# Editing an antibody Fv against an archaeal SUI1 homolog

The target is an archaeal homolog of the protein translation factor SUI1: MAEDLTCSVCGLPKELCLCEDVKREQTTVTIRTEKRTYGKLVTIVEGVSADMLKQVASELKKACATGGAVKNGTIELQGDNVRKLNTILPKKGFTVSQ

The starting antibody Fv: VH: EVQLVESGGGLIQPGGSLRLSCAASGLTVSSNHMSWVRQAPGKGLEWVSVISVSGSTNYADSVKGRFTISRDNSKNTLYLQMNSLRAEDTAVYYCARQHDEEDSWGQGTLVTVSS VL: DIQMTQSPSSLSASVGDRVTITCQASQDIDEALNWYQQKPGKAPKLLIYDASKLHTGVPSRFSGSGSGTDFTFTISSLQPEDIATYYCQQAYIPPDTFGQGTRLEIK

This is the structural model for those sequences.
Amino acid sequence: MAEDLTCSVCGLPKELCLCEDVKREQTTVTIRTEKRTYGKLVTIVEGVSADMLKQVASELKKACATGGAVKNGTIELQGDNVRKLNTILPKKGFTVSQ
Amino acid sequence: EVQLVESGGGLIQPGGSLRLSCAASGLTVSSNHMSWVRQAPGKGLEWVSVISVSGSTNYADSVKGRFTISRDNSKNTLYLQMNSLRAEDTAVYYCARQHDEEDSWGQGTLVTVSS
Amino acid sequence: DIQMTQSPSSLSASVGDRVTITCQASQDIDEALNWYQQKPGKAPKLLIYDASKLHTGVPSRFSGSGSGTDFTFTISSLQPEDIATYYCQQAYIPPDTFGQGTRLEIK
């Protein structure tokens, strides 16, 4: 029995499943900066659902070559990454709004 | 200086409704992650609800479907609409900007739900 | 939902003692953990954020450590003004659950 190899949402084999791709395409995210101590900036990405936060945070840290964390249901990245993320997030399948 | 001032608490019968207000100064409500936290008499802190900068809302399971967090950006005010109140909702309700470097809390408003 | 289990529930210590309070999360929250102090009749006060970072104006006798699921809060030398109830809170994803609290008293 290969039941572990099928997506529990759509019923297709996991290698053919597009559920994550569709979920990302339907997900609208926002990007902003926030000032912290010593004049340092963080970049905040809101709108990623809880079940994707850890995975997407890891992807964005790698793509931006920076540190970051999940906090308060958002993704925080060290520094000002707004320009990078406006390119990266659509390439990762998300819609970016203002 | 940041100030958060809660109002609208009082005595209400079970099944009733109240709206709590939190007037903010020294910070902009729409630019911050804003929360309601409550504390029943003699008990611990219980997170109730949050509205994010983007306007996304989240609620504790104990209040989902009965409470609604909102804000009025022109008045720089946070609200908690509380419907279908129960005795277990009796608590001091705090308005907060939970923030790593500029954490700010109001002094709380007491809601008592009793016959 | 992420459950936060705090230990002990109450504790008595003498001035000058080292005090330790622990907090365990039901899942990995990285370092997204706050420690709050609350005195009777007052709003809670943030002492520690991101597991180990002091909030502005907090005395250095307060410290925190840990990541993942296991966290520790320490007062290196207890002072009379430290009588309070202490709460951990996860700040990873909503609902931002609090631990049940630790009441600290001076012998």
């Amino acid at each position: 029995m290969a039941e572990d190899l099928t997506c529990s949402v759509c019923g297709l084999p996991k290698e053919l499943c597009l559920c994550e791709d569709v979920k990302r395409e339907q997900t609208t995210v926002t990007i902003r900066t926030e000032k912290r101590t010593y004049g340092k900036l963080v970049t905040i990405v809101e709108g990623v659902s809880a079940d994707m936060l850890k995975q997407v945070a890891s992807e964005l840290k790698k793509a931006c070559a920076t540190g970051g964390a999940v906090k308060n249901g958002t993704i925080e990245l060290q520094g000002d990454n707004v320009r990078k993320l406006n390119t990266i997030l659509p390439k990762k399948g998300f819609t970016v709004s203002q | 200086e940041v100030q958060l001032v809660e109002s609208g608490g009082g005595l209400i019968q079970p099944g009733g409704s109240l709206r709590l207000s939190c007037a903010a100064s020294g910070l902009t409500v729409s630019s911050n992650h804003m929360s309601w936290v409550r504390q029943a008499p003699g008990k611990g802190l219980e997170w109730v609800s949050v509205i994010s900068v983007s306007g996304s809302t989240n609620y504790a399971d104990s209040v989902k479907g009965r409470f609604t967090i909102s804000r009025d950006n022109s008045k720089n005010t946070l609200y908690l609409q509380m419907n279908s109140l129960r005795a277990e909702d009796t608590a001091v309700y705090y308005c907060a900007r939970q923030h790593d470097e500029e954490d700010s809390w109001g002094q709380g408003t007491l809601v008592t739900v009793s016959s | 939902d992420i459950q936060m289990t705090q230990s002990p529930s109450s504790l008595s210590a003498s001035v000058g003692d080292r005090v330790t309070i622990t907090c365990q999360a039901s899942q990995d929250i990285d370092e997204a953990l706050n420690w709050y102090q609350q005195k009777p009749g007052k709003a809670p006060k943030l002492l520690i954020y991101d597991a180990s970072k002091l909030h502005t104006g907090v005395p250095s006798r307060f410290s925190g450590s840990g990541s993942g699921t296991d966290f520790t809060f320490t007062i290196s030398s207890l002072q009379p003004e430290d009588i309070a109830t202490y709460y951990c809170q996860q700040a990873y994803i909503p609902p931002d659950t609090f631990g049940q609290g630790t009441r600290l008293e001076i012998k």

The site spreads over the target's strands (T30, R32, K35 to T37, E46 and A69 to K71), a helical patch (A50, L53 and K54) and the loop residues N72 and G73. Much of it is positively charged, with E46 an acidic exception. At the start, VH mainly faced the R32, R36 and E46 side, VL faced K54 and V70 to G73, and both chains reached K71 and N72.

Antibody residues carry a VH or VL label and are numbered sequentially along each chain. All structures and binding outcomes here are computed, and none has been checked by experiment. Each variant was compared with the working design, the best one up to that point.

## 1. VH D100→W

VH D100, in CDR-H3, formed a salt bridge with target K71 while sitting near the like-charged target E76. With tryptophan there, predicted affinity fell. The new ring rested against target R36 and T37, which apparently did not repay the lost charge pair in this setting. The starting Fv remained the working design.

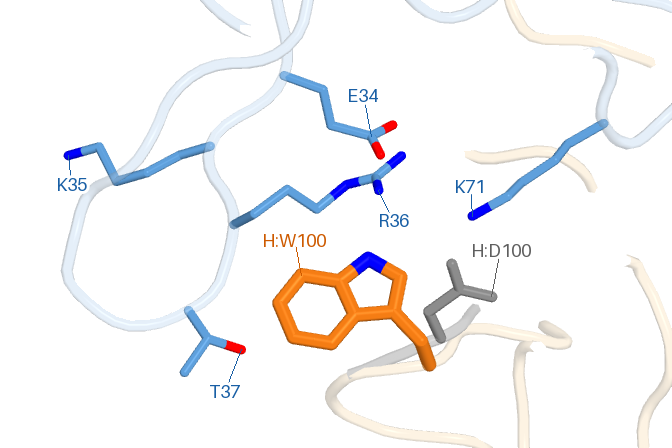
VH D100→W near target R36, T37 and K71, with the old side chain in gray, the new one in orange and target residues in blue. In every panel, a dashed line is a polar contact in that particular model; only those that persist from model to model count as bonds in the text.

## 2. VL P94→Y

VL P94, in CDR-L3, lay against target N72. The tyrosine variant ranked lower and was dropped. Tyrosine still met N72, and VH E102 gained contact with target T37, but VH H33 left N72 and the side chains of VH S52 and S54 lost their hydrogen bonds to target E46. Replacing the rigid proline may have shifted how the whole Fv sat.

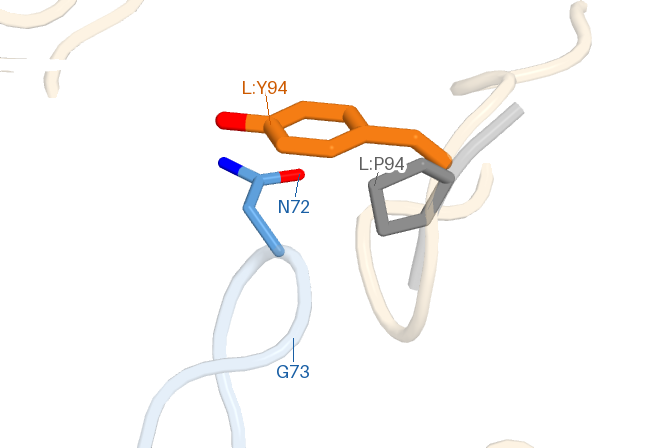
VL P94→Y beside target N72 and G73.

## 3. VH S52→V + VH E101→K + VL Y92→V

VH S52 hydrogen-bonded to target E46, and VH E101 lay along target R36 and T37, hydrogen-bonding to T37. VL Y92 covered target V70 and paired its backbone with that of N72 and G73.

This variant was far less likely to bind, by the model, which could not place it reliably. It removed a hydroxyl, shrank an aromatic side chain and put a positive charge near target R36. Any of these could have mattered, and none was kept.

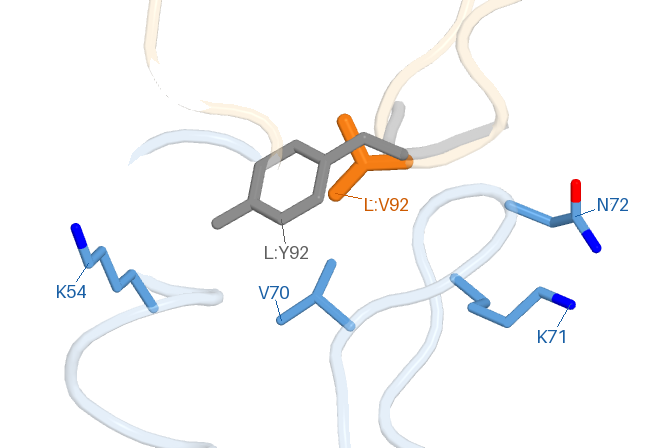
VL Y92→V near target K54, V70, K71 and N72, with the variant laid onto the earlier design's pose.

## 4. VH H33→R + VL D30→E + VL A91→H

VH H33, in CDR-H1, touched target N72, and VL A91, in CDR-L3, made a backbone hydrogen bond with the same residue. VL D30, in CDR-L1, had no lasting contact with the target.

Predicted binding improved, and this variant became the working design. VH R33 stayed against N72. VL E30, a methylene longer than aspartate, reached the backbone of target V70 with a hydrogen bond. VL H91 kept the backbone bond to N72 and set its ring against target K71. A fuller grip on this stretch plausibly helped, though the credit belongs to the three edits jointly.

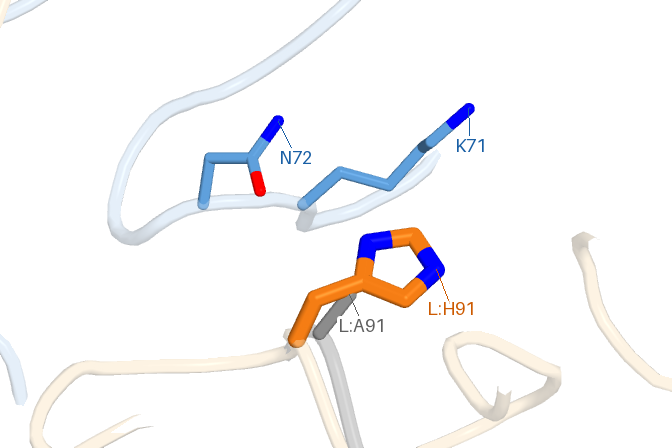
VL A91→H beside target K71 and N72.

## 5. VL P94→V

In the new working design, VL P94 only grazed target N72 and G73. The valine variant was expected to be a much weaker binder and was discarded. Valine made no persistent contact, but losing so light a touch hardly explains the drop. Proline restricts the backbone, so its likelier role was to shape CDR-L3, where VL H91 and Y92 bond to the target loop.

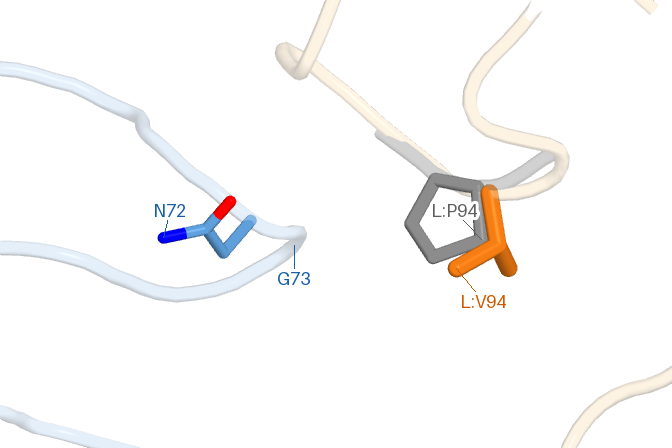
VL P94→V next to target N72 and G73.

## 6. VL P94→R

Arginine took the place of the same proline at the edge of target N72 and G73. Predicted affinity fell, and the proline stayed. VL R94 pressed against N72 and hydrogen-bonded to its backbone, and VL H91 gained contact there too. However, VL Y92 lost its backbone bond to N72, and VH E101 came away from target R36. The new contacts seem to have come at the expense of the existing fit.

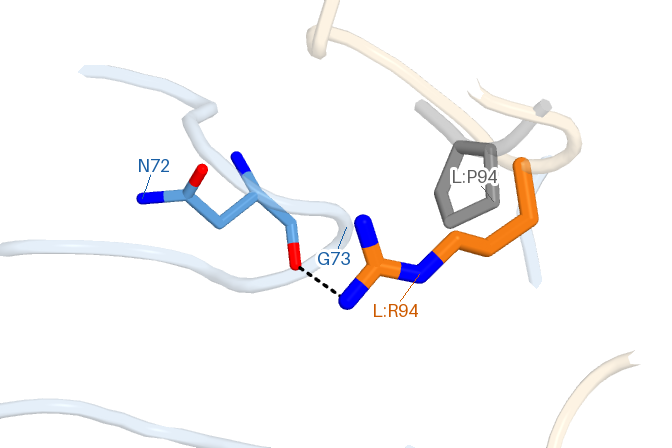
VL P94→R alongside target N72 and G73.

## 7. VH D100→W

The edit from variant 1 was now made alongside VH R33, VL E30 and VL H91. VH D100 still held its salt bridge with target K71.

This time predicted affinity rose, and the variant became the working design. Tryptophan again lay against target R36 and T37, where a broad ring can cover an arginine's long side chain. VH E101 lost its contact with R36 and its hydrogen bonds to T37, and VL K53 ended up near the like-charged target K71.

The contacts alone do not explain the reversal. One possibility is that VL H91, now against K71, made the aspartate easier to spare.

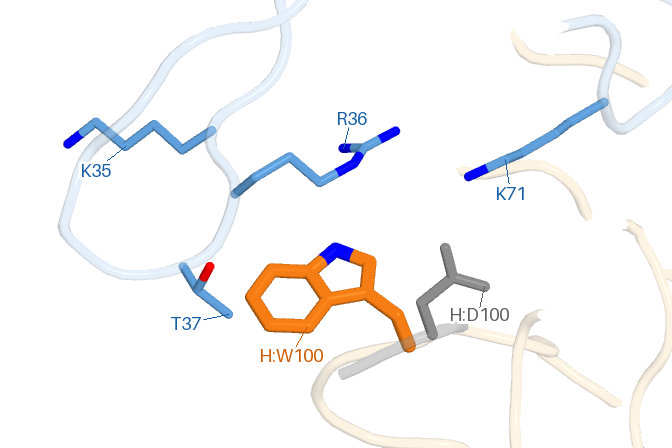
VH D100→W with target K35, R36, T37 and K71.

## 8. VL Y92→K

VL Y92 sat against target V70, its backbone bonded to N72 and G73. With lysine, predicted binding was sharply reduced and no reliable complex emerged, so tyrosine was retained. Lysine could in principle make the same backbone bonds, which points to the side chain. A flexible, positive group is probably a poor substitute for a ring on a hydrophobic spot flanked by target lysines.

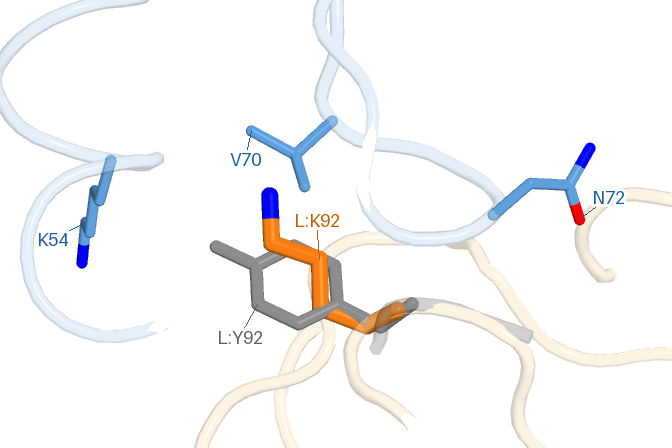
VL Y92→K near target K54, V70 and N72, with the variant overlaid on the earlier design's pose.

## 9. VH W100→F + VL E30→R + VL D50→N

VH W100 covered target R36 and T37, and VL E30 bonded to the backbone of target V70. VL D50, in CDR-L2, lay against target K71 and formed a salt bridge with it.

The variant ranked far lower, with no dependable binding geometry, and was set aside. Neutralizing one acid and reversing another likely suited this basic surface poorly, although the smaller ring at VH 100 may have contributed.

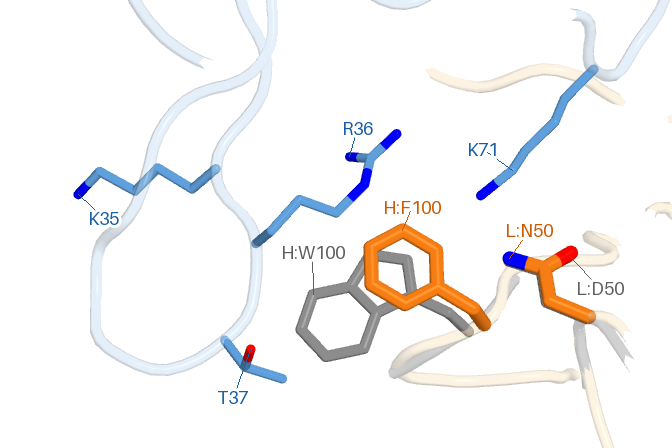
VH W100→F and VL D50→N near target K35, R36, T37 and K71, with the variant laid onto the earlier design's pose.

## 10. VH V53→A + VH S54→P + VL P94→K

In CDR-H2, VH V53 leaned on target R32 and VH S54 hydrogen-bonded to target E46. VL P94 skimmed target N72 and G73.

By the model, this combination was much less likely to bind, and it was not kept. Its placement was too uncertain to read contacts from. Alanine offers less surface than valine, proline cannot donate a hydrogen bond, and CDR-L3 lost a proline, so several causes are plausible.

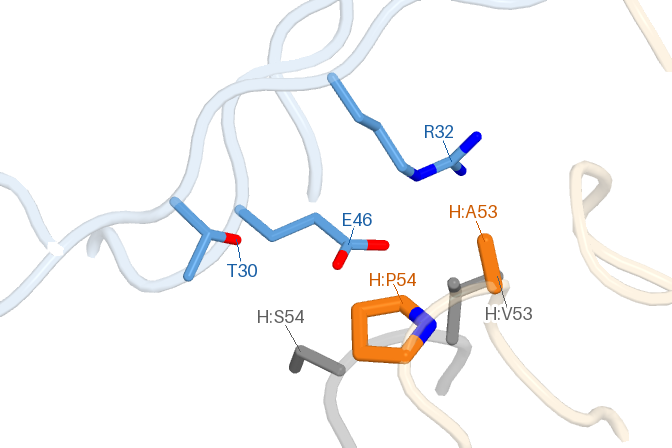
VH S54→P and VH V53→A near target T30, R32 and E46.

## 11. VL P94→L

Leucine alone replaced VL P94, which still brushed target N72 and G73. Predicted affinity fell steeply, the model found no convincing docking, and the edit was rejected. Aromatic, charged and aliphatic replacements had now all lost ground here, supporting the idea that proline mattered for loop shape.

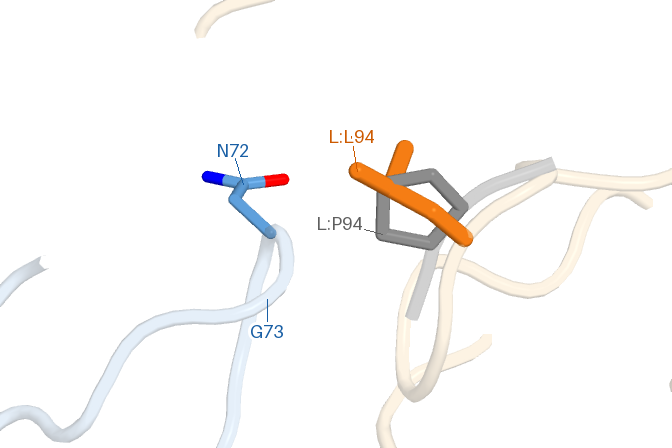
VL P94→L by target N72 and G73, with the variant overlaid on the earlier design's pose.

## 12. VH R33→Q + VH W100→D + VL H91→A

VH R33 touched target N72, and VH W100 touched target R36 and T37. VL H91 lay against target K71 and bonded to N72 through both backbone and side chain. Two of these edits restored starting residues.

The result was expected to be a far weaker binder, and the working design stood. VH D100 regained its salt bridge to K71, VH E101 returned to R36 and T37, and VH H99 bonded to target E34. But VH Q33 hardly reached N72, VL A91 kept only the backbone bond, and VL E30 let go of target V70. The recovered contacts apparently could not offset the missing tryptophan and the looser hold on V70 to N72.

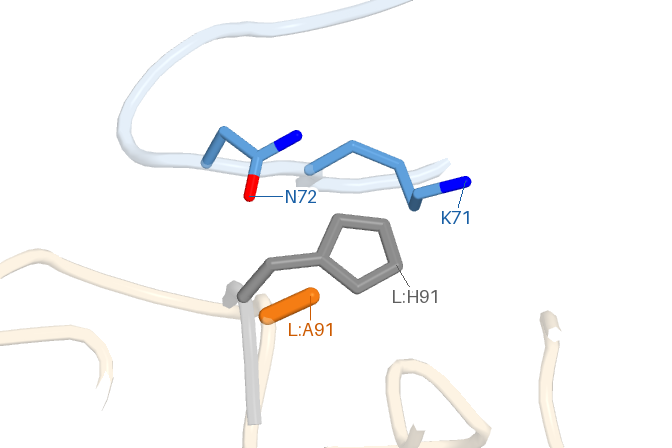
VL H91→A beside target K71 and N72.

## 13. VH R33→D + VH S56→G + VL H91→D

VH R33 and VL H91 both contacted target N72, with H91 also against K71. VH S56 made only glancing contact with target E46.

Predicted binding was greatly reduced, with no trustworthy structure for the complex, and the edits were dropped. An acid near K71 might look attractive, but the short aspartates may have been unable to fill the space around N72. The glycine's share is unknown.

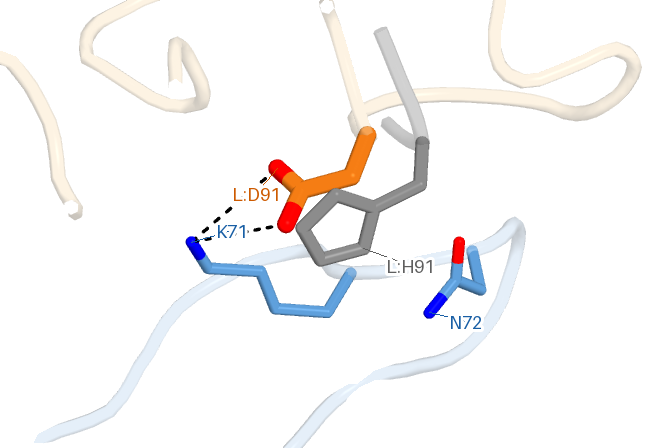
VL H91→D next to target K71 and N72.

## 14. VH R33→K + VH S52→Y + VL D28→T

VH R33 met target N72, VH S52 hydrogen-bonded to target E46, and VL D28 formed a salt bridge with target K54.

This variant ranked much lower and went no further. VH K33 scarcely touched N72, VL T28 had no stable contact, and VH Y52 lay against target G73. VH V53 picked up a backbone bond to E46 and VL H91 made new contacts with N72, but VL E30 lost target V70 and VL Y92 lost its backbone pairing with N72 and G73. The bulky tyrosine may have crowded that loop, though no variant tested it alone.

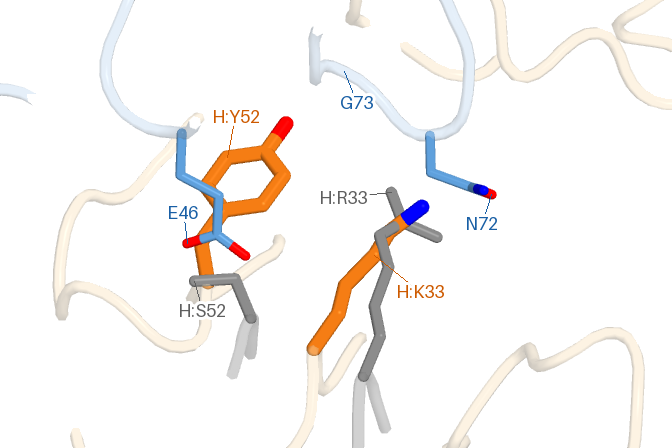
VH S52→Y and VH R33→K near target E46, N72 and G73.

## 15. VH S54→N

VH S54 donated a hydrogen bond to target E46. Asparagine left predicted binding essentially unchanged, so the working design kept its serine. VH N54 rested against E46 and bonded to it through the backbone, while VH S52 lost its bond to E46 and VL D28 lost its salt bridge to target K54. The gains and losses seem to have balanced.

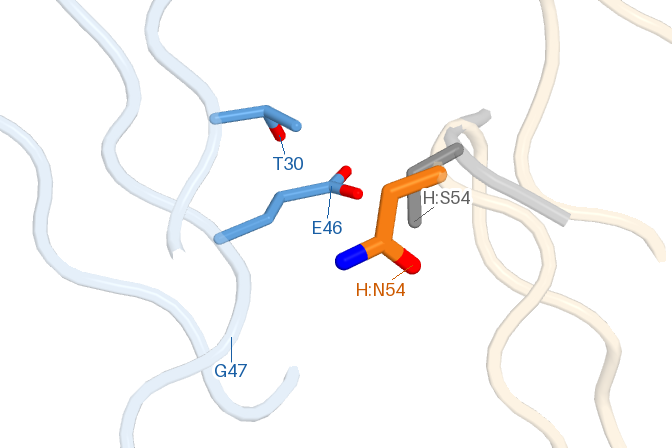
VH S54→N with target T30, E46 and G47.

## 16. VL I93→H

VL I93 lightly touched target A50, L53 and G73. The histidine variant ranked about level and was not adopted. Its ring settled against A50 and L53 in the helical patch, but closer contact brought no clear predicted gain, perhaps because a polar ring earns little on a hydrophobic surface.

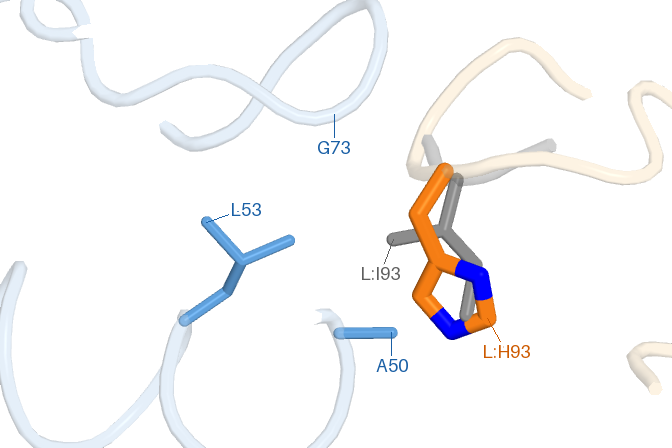
VL I93→H near target A50, L53 and G73.

## The final design

The best design was variant 7, carrying VH H33→R + VH D100→W + VL D30→E + VL A91→H. It ranked far above the start, with a confidently modelled interface.

Its sequence: VH: EVQLVESGGGLIQPGGSLRLSCAASGLTVSSNRMSWVRQAPGKGLEWVSVISVSGSTNYADSVKGRFTISRDNSKNTLYLQMNSLRAEDTAVYYCARQHWEEDSWGQGTLVTVSS VL: DIQMTQSPSSLSASVGDRVTITCQASQDIEEALNWYQQKPGKAPKLLIYDASKLHTGVPSRFSGSGSGTDFTFTISSLQPEDIATYYCQQHYIPPDTFGQGTRLEIK

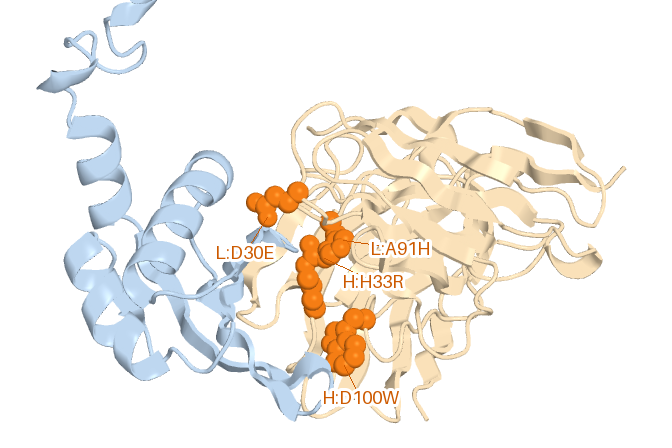
The whole final complex, with the target in pale blue, the binder in pale orange and the side chains that differ from the start as orange spheres.

## What this target wants

The predictions favor a close hold on target V70 to G73. VL Y92 supplies an aromatic side chain against V70 and backbone bonds to N72 and G73, while proline at VL 94 probably keeps that loop in shape. Histidine at VL 91, the longer acid at VL 30 and arginine at VH 33 were favored as a set.

Around this center, the best model has acids facing the target's lysines, VL D50 at K71 and VL D28 at K54, though an equally ranked variant did without the latter bridge. Small polar residues at VH 52 and 54 meet target E46, and the hydrophobic VH V53 meets R32. Tryptophan at VH 100 suits target R36 and T37, but was favored only after the edits of variant 4 were in place.

The predictions argue most clearly against replacing VL P94 or putting lysine at VL 92. More tentatively, since those edits came in groups, they discourage trading acids for positive residues near this basic surface, shortening VH 33 and VL 91, or adding bulk at VH 52. VH 54 tolerated asparagine and VL 93 tolerated histidine, but extra contact alone did not raise predicted affinity.